Designing a minibinder for a Bradyrhizobium HEAT repeat protein

The target is a HEAT repeat domain-containing protein from Bradyrhizobium, possibly just one domain of it. The binder is a helical miniprotein of 80 residues. Nothing here is measured: all structures and effects on binding are computed predictions.

Target sequence: MGKLNDADERVRCSALHTLACDRCKEGACKPEEGEVLPKAIRLLARDPDAHVRAMAIEVVGQFVHTNALAAAAVSAAQQDDENSTVRKKAGWYVPGGPIYRRTKPRLGTIGAEQSR

Starting binder sequence: SPSSEELDEMINEILAEIHMKIHPEHGHVLFRFMELLDNKGYKGVTEKDLEEYLRKFRALSPELGDIFERFIEVHREKVQ

A model of the two together, with the target as the first chain:
Amino acid sequence: MGKLNDADERVRCSALHTLACDRCKEGACKPEEGEVLPKAIRLLARDPDAHVRAMAIEVVGQFVHTNALAAAAVSAAQQDDENSTVRKKAGWYVPGGPIYRRTKPRLGTIGAEQSR
Amino acid sequence: SPSSEELDEMINEILAEIHMKIHPEHGHVLFRFMELLDNKGYKGVTEKDLEEYLRKFRALSPELGDIFERFIEVHREKVQ
Repeated sequence: MGKLNDADERVRCSALHTLACDRCKEGACKPEEGEVLPKAIRLLARDPDAHVRAMAIEVVGQFVHTNALAAAAVSAAQQDDENSTVRKKAGWYVPGGPIYRRTKPRLGTIGAEQSR
Repeated sequence: SPSSEELDEMINEILAEIHMKIHPEHGHVLFRFMELLDNKGYKGVTEKDLEEYLRKFRALSPELGDIFERFIEVHREKVQ
């Protein structure tokens, strides 16, 4: 978590990558949404480095179906980010976007906890 | 034949597919390509640029190479 505030953009980017990557995770850490998401939103909105903001989208984008602040942050990035590639990537995660559509929970997906 | 808007959508879908399949440690390869597209525009991207990135994606996996070949075909239609 402190690595998300590191002065070196490569350290911040690597920390976001670890938080975003489902495939890298031998259960090393599954940080709580309440701890991770606000920091990722801040990085998406304010980080001076476009690659860090692009990686923050991957963390924030995991929550666009279930968290209104996450959805709003990605929508704001799509509309307002100064970097056109970051705007395009954010567009994948807003309603209608290709990743949003491919990750949209079906009732059964969200209801996995319910159907237990 | 696809409209200009339909080609843009196809391109967006292909880039998102690469993103979902590329190992995150290599995500910079896609990000750099997207920056190239934005900086040069579709018509400014050369066959040499496309061959360079085809090599890069193919080196990561044959699947990514195949997907990027589809990008090249759609790009060709977009710029004709």

The site is mostly helical. The binder's first helix lies against target W92, Y93, P98 and I99, near the charged E58, R101 and R102. Its second helix runs past target H17, H51, A54, T85 and K88. Every substitution is in the binder, and each mutant is made from, and compared with, the best design so far.

How is predicted binding affected by M34F?

Result: Negatively. Binder M34, in the second helix, rests against target T85 and W92. With phenylalanine there, the complex cannot be modelled reliably. A rigid ring may not fit a space that suits flexible methionine.

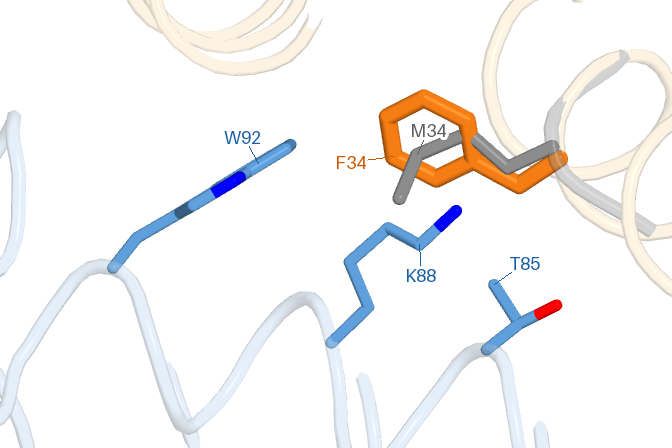
M34F laid onto the earlier design's pose near target T85, K88 and W92, with the old side chain gray, the new one orange and target residues blue. Throughout, dashed lines are the polar contacts of just the one model drawn; some don't hold up in repeat predictions, and the text doesn't count them.

Assume E25K and G27Q are introduced. Is binding predicted to drop?

Result: No, it is predicted to rise, and both are kept. In the second helix, position 25 loses its backbone hydrogen bond to target H17, while Q27 just reaches target M55 and E58, where glycine had no steady contact. Binder H19 gains a hydrogen bond to target E58, and binder L15 slips off W92. The added reach of glutamine may help, but the two substitutions cannot be separated.

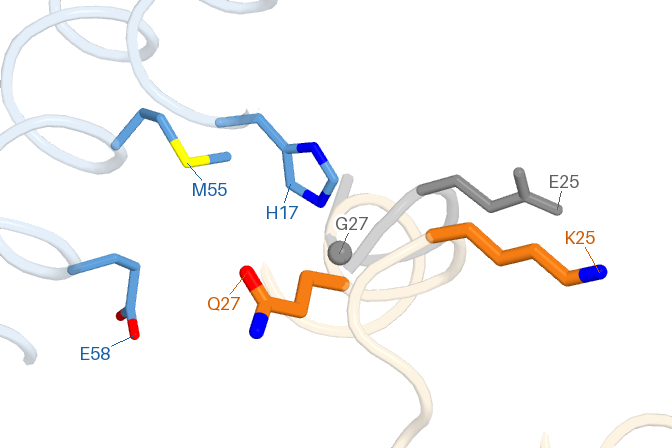
G27Q and E25K with target H17, M55 and E58.

Is the H19D version predicted to bind better than the best design so far?

Result: Yes, far better, and it is carried forward. In the first helix, aspartate retains histidine's hydrogen bond to target Y93 and its packing against W92 and I99. It gives up the bond to target E58, now an uncomfortably close like charge, but forms a salt bridge with K89, which probably outweighs that cost. Binder L15 returns to target W92, P24 meets A20 and Q27 settles against M55, although binder D38 loses its hydrogen bonds to T85.

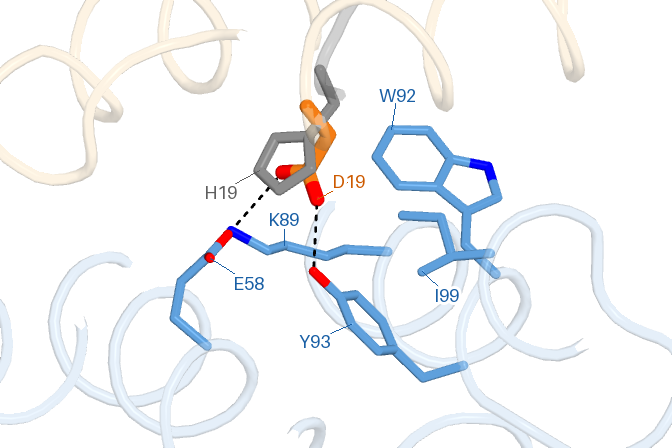
H19D with target E58, K89, W92, Y93 and I99.

Are Q27V and F31K together expected to increase affinity?

Result: No, a large decrease is expected, and no dependable binding arrangement emerges. Binder Q27 now hydrogen bonds to target E58 and K89, which valine cannot do. Binder F31 covers target A50, H51, A54, T85 and V86, a largely nonpolar patch that seems ill suited to lysine. Either loss could be responsible.

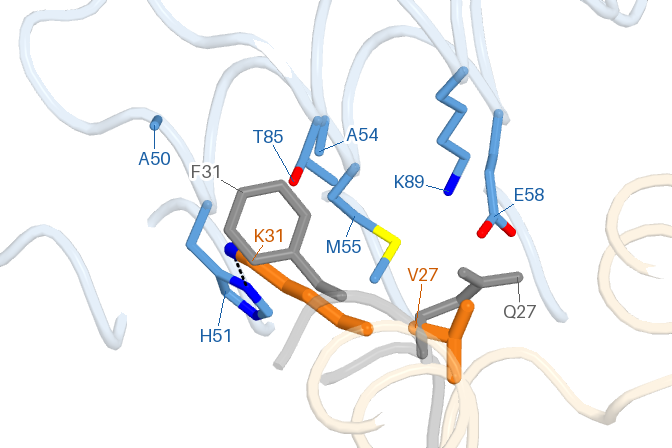
F31K and Q27V with target A50, H51, A54, M55, E58, T85 and K89.

With D19E, F31W and M34Q, is predicted binding increased, decreased or unchanged?

Result: Decreased. Binder E19 preserves the salt bridge to target K89, and W31 covers the same patch as phenylalanine. However, Q34 lacks methionine's contact with target K88, and binder Q27 loses its hydrogen bond to K89. The longer acid may disturb that polar network, though all three substitutions are suspects.

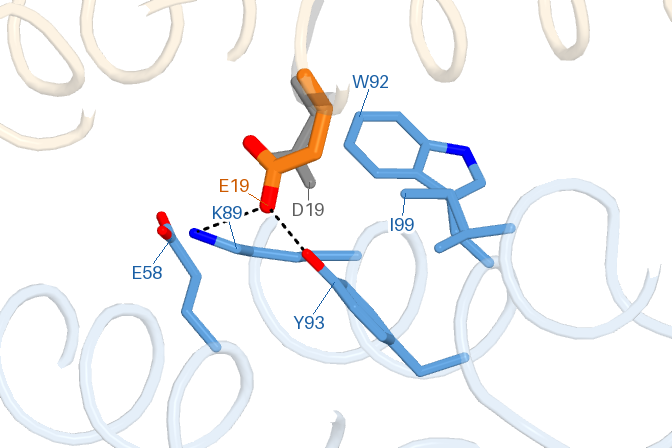
D19E with target E58, K89, W92, Y93 and I99.

How do N12G, E13D and K25Q affect predicted binding?

Result: Negatively. In the first helix, glycine gives up the hydrogen bond from binder N12 to target W92. Aspartate keeps the charge of binder E13 but loses its salt bridges to target R101 and R102, presumably because it is too short. Position 25 only grazes target H17 either way, so the first two changes are the likelier causes.

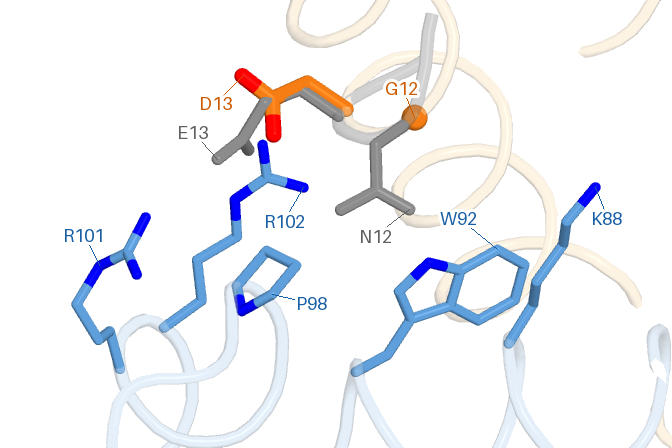
E13D and N12G with target K88, W92, P98, R101 and R102.

Suppose I14L is introduced. Is binding predicted to drop?

Result: No, it is predicted to stay about level, and I14 is retained. This first-helix position has no lasting contact with the target as either residue.

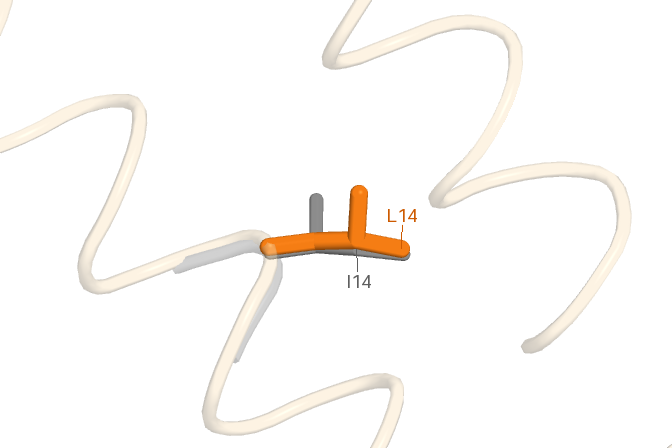
I14L, with no target residue close enough to be drawn.

Is the mutant with E9R, E35Q and N39K predicted to be a better binder?

Result: Yes, and it becomes the best design so far. Binder positions 9 and 39 make no steady contact with the target before or after, and position 35 still only brushes target N83 and T85, no longer H51. Binder P24 gains packing against target H17. The binder becomes more positive, but the contacts do not really explain the gain.

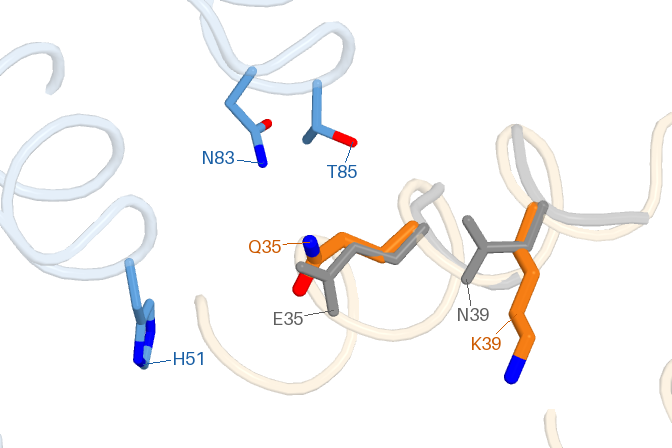
E35Q and N39K with target H51, N83 and T85.

Are E13Q, A16L and F31Y expected to increase affinity?

Result: No, a decrease is expected. Neutral Q13 loses the salt bridges to target R101 and R102. Binder L16 touches target W92, P98 and I99 as alanine did, and Y31 keeps its patch while adding a hydrogen bond to the backbone of target H51. Binder D19 loses contact with target I99, and P24 with H17. The missing charge is a plausible cause, as is crowding by leucine.

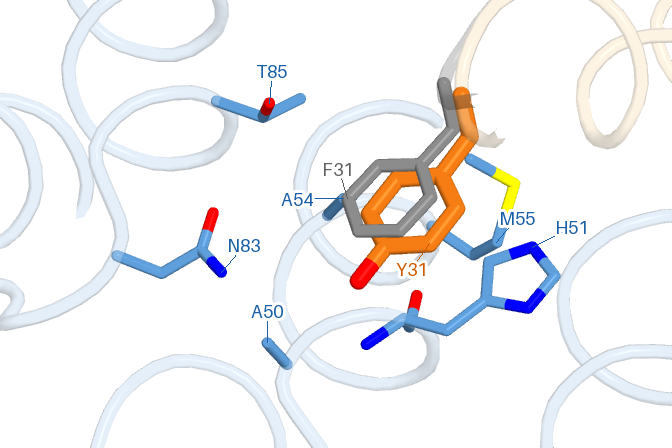
F31Y with target A50, H51, A54, M55, N83 and T85.

Does F31E leave predicted binding increased, decreased or unchanged?

Result: Decreased. Glutamate hydrogen bonds to target H51 but gives up the ring's packing against A50, H51, A54 and T85. Since this substitution comes alone, it suggests that covering the patch is worth more than the polar bond.

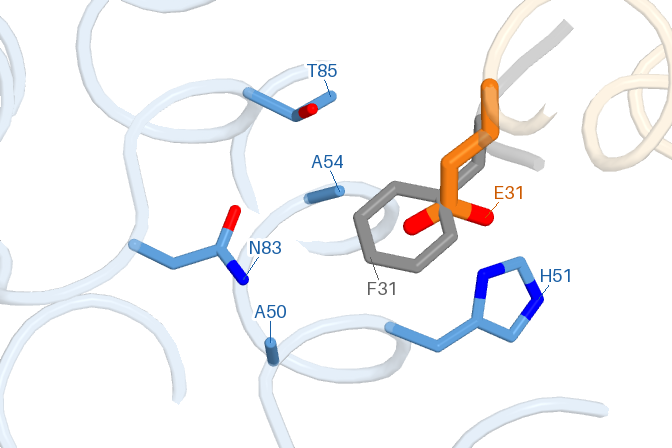
F31E with target A50, H51, A54, N83 and T85.

How is predicted binding affected by L15I, D19E and H28F?

Result: Very negatively. Binder I15 still rests on target W92, E19 keeps aspartate's partners, and F28 lies against target H51, which histidine only skimmed. Yet binder Q27 loses its hydrogen bond to target K89, as in the earlier mutant containing D19E. That recurrence hints that glutamate is too long here, but the contacts do not account for the size of the drop.

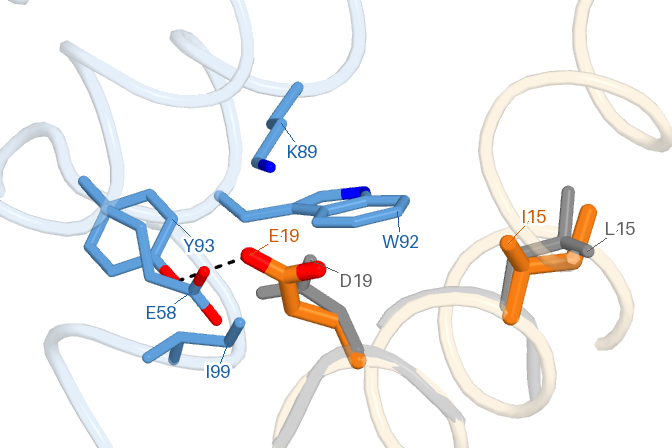
D19E and L15I with target E58, K89, W92, Y93 and I99.

Assume R70E is introduced. Is binding predicted to drop?

Result: No, it is predicted to stay much the same, and R70 remains. The charge reversal is in the binder's fourth helix, away from the target.

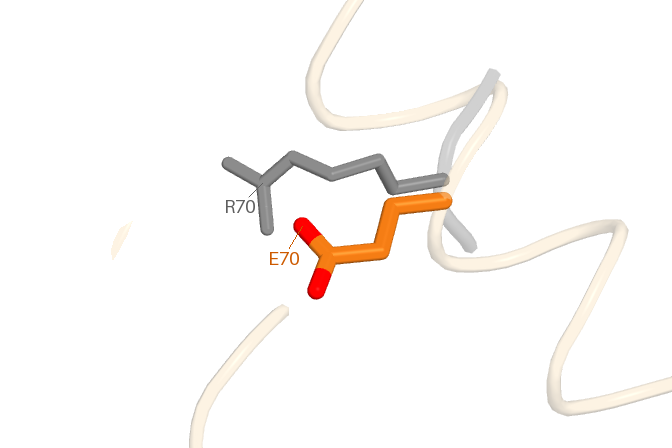
R70E, with no target residue near enough to show.

Is the A59E version predicted to be a better binder?

Result: No, the two are predicted to be on par, and A59 stays. Neither residue at this third-helix position engages the target, so the added acid has no evident partner to attract or repel.

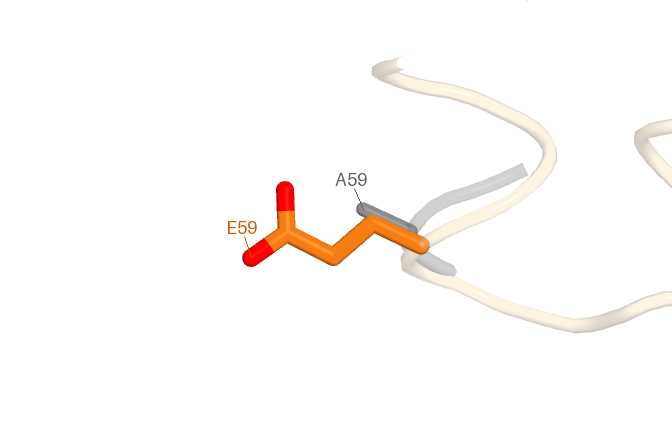
A59E, with no target residue within drawing range.

Are E17Q, Q27L and F31A expected to increase affinity?

Result: No, a large decrease is expected, with no trustworthy model of the complex. Binder E17 only skims target R102. The likelier losses are at binder 27, where leucine cannot hydrogen bond to target E58 and K89, and at 31, where alanine is too small to replace the ring.

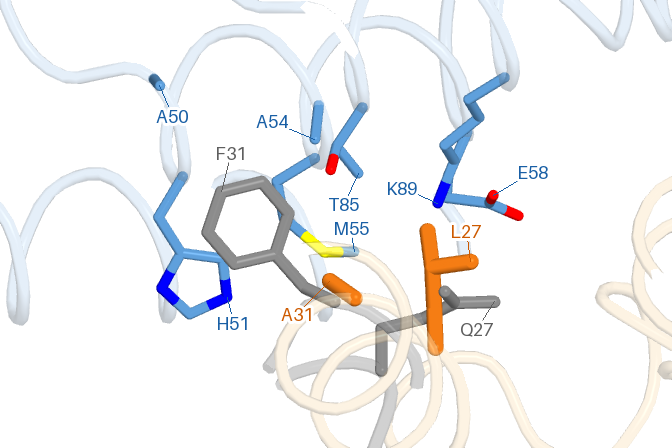
Q27L and F31A laid onto the earlier design's pose, with target A50, H51, A54, M55, E58, T85 and K89.

With N12L, D19N and L30F, is predicted binding increased, decreased or unchanged?

Result: Greatly decreased, and the binder's placement becomes uncertain. Leucine cannot make the hydrogen bond from binder N12 to target W92, and asparagine lacks the charge that pairs D19 with target K89. Phenylalanine adds bulk at binder 30, which lightly touches W92. Any of these could contribute.

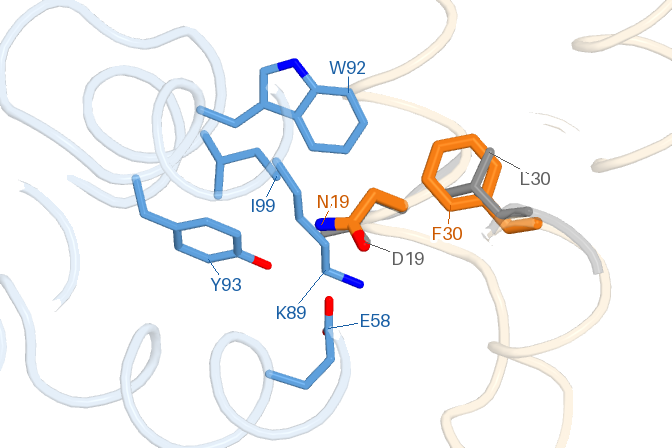
D19N and L30F laid onto the earlier design's pose, with target E58, K89, W92, Y93 and I99.

How do A16V, P24V and K25R affect predicted binding?

Result: They hardly do, and none is kept. Binder V16 meets the same target residues as alanine, V24 keeps target H17 but loses A20, and R25 adds a backbone hydrogen bond to H17. Binder Q35 and D38 gain contacts with target T85, while binder E13 loses its salt bridge to R101. Gains and losses may simply cancel.

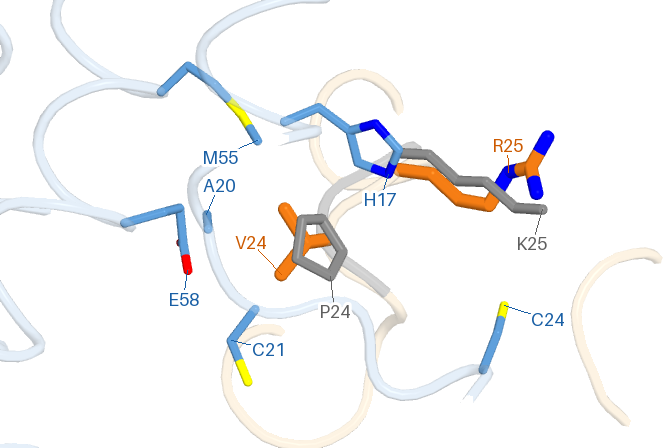
P24V and K25R with target H17, A20, C21, C24, M55 and E58.

Suppose Q27E, M34I and Q35M are introduced. Is binding predicted to drop?

Result: Yes, it is predicted to drop sharply. Binder E27 gains a salt bridge to target K89 and a hydrogen bond to H51, but trades glutamine's bond with E58 for a like-charge encounter. Binder I34 keeps methionine's partners, and M35 settles on target T85. With binder D19 already near target E58, a second acid may be too much, though its effect is not isolated.

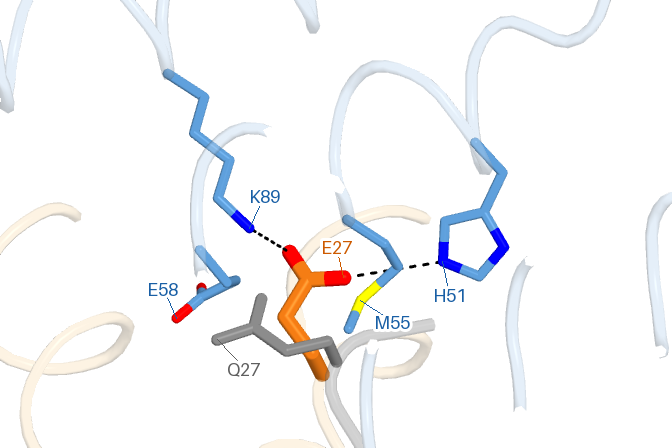
Q27E with target H51, M55, E58 and K89.

Is the mutant with D19M, Q27E and M34Q predicted to be a better binder?

Result: No, it is predicted to be far poorer. Binder M19 fills the space by target E58, K89, W92 and I99, but loses the salt bridge and the hydrogen bond to Y93. Binder E27 bonds to target H17 and H51 while still facing E58's like charge, and Q34 loses target K88. Binder D38 gains contacts with target T85 and K88, which apparently cannot make up for leaving K89 without a polar partner.

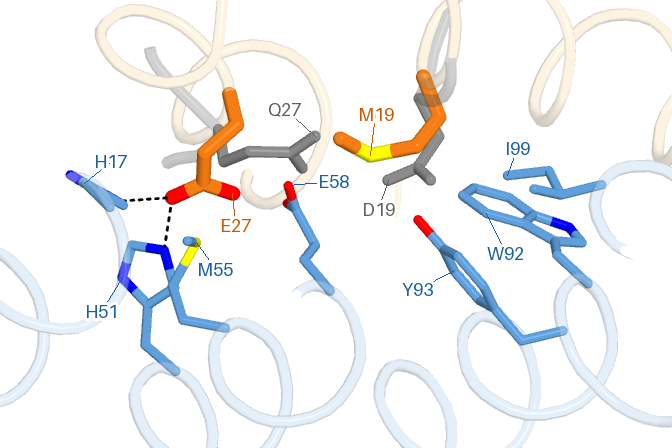
D19M and Q27E with target H17, H51, M55, E58, W92, Y93 and I99.

Are L15I, D19P and Q27V expected to increase affinity?

Result: No, a large decrease is expected, and no convincing complex forms in the model. Proline and valine remove both of the binder's polar partners for target K89, and proline may also distort the first helix. Isoleucine changes the shape of a side chain resting on target W92.

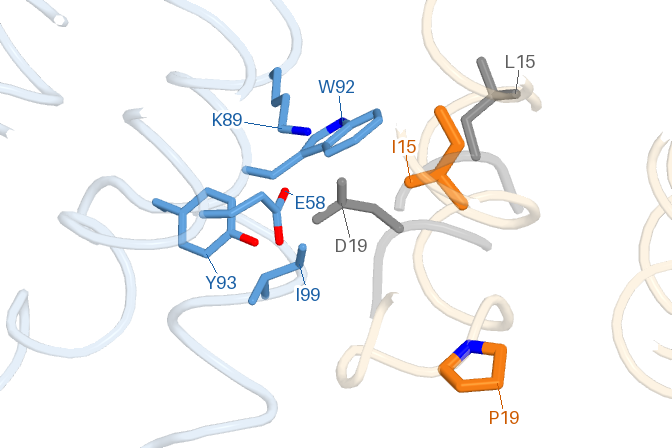
D19P and L15I laid onto the earlier design's pose, with target E58, K89, W92, Y93 and I99.

The best design overall carries E9R, H19D, E25K, G27Q, E35Q and N39K. It is predicted to bind far better than the starting design, with a confidently modelled interface.

Final binder sequence: SPSSEELDRMINEILAEIDMKIHPKHQHVLFRFMQLLDKKGYKGVTEKDLEEYLRKFRALSPELGDIFERFIEVHREKVQ

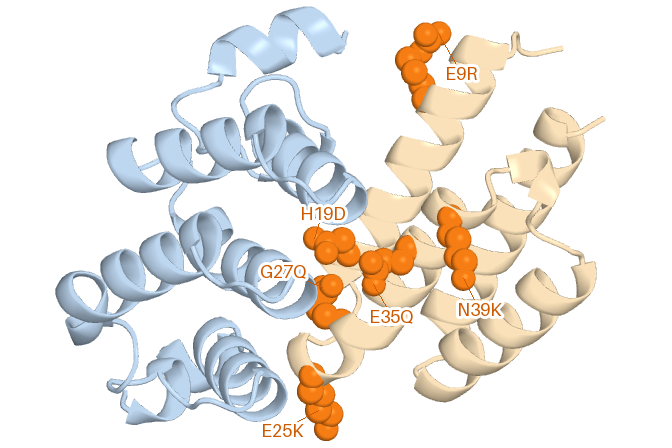
The whole final complex, with the target pale blue, the binder pale orange and side chains that differ from the start as orange spheres.

What does this target want from a binder? The predictions favor a short acid at binder 19, pairing with target K89 and hydrogen bonding to Y93, together with a neutral glutamine at 27 that bonds to both E58 and K89. They favor phenylalanine at binder 31, over target A50, H51, A54 and T85, and flexible methionine at 34, against T85, K88 and W92. Binder N12, L15 and A16 surround target W92, M20 rests against I99 and R102, and E13 appears to need both its charge and its length to pair with R101 and R102.

The predictions disfavor phenylalanine at binder 34 and glutamate at 31, each tested alone. On evidence from combined substitutions only, they also disfavor a longer or uncharged residue at 19, an acidic or nonpolar one at 27, and a shorter or neutral one at 13. Binder positions 14, 59 and 70 make no steady contact with the target and tolerate the substitutions tried.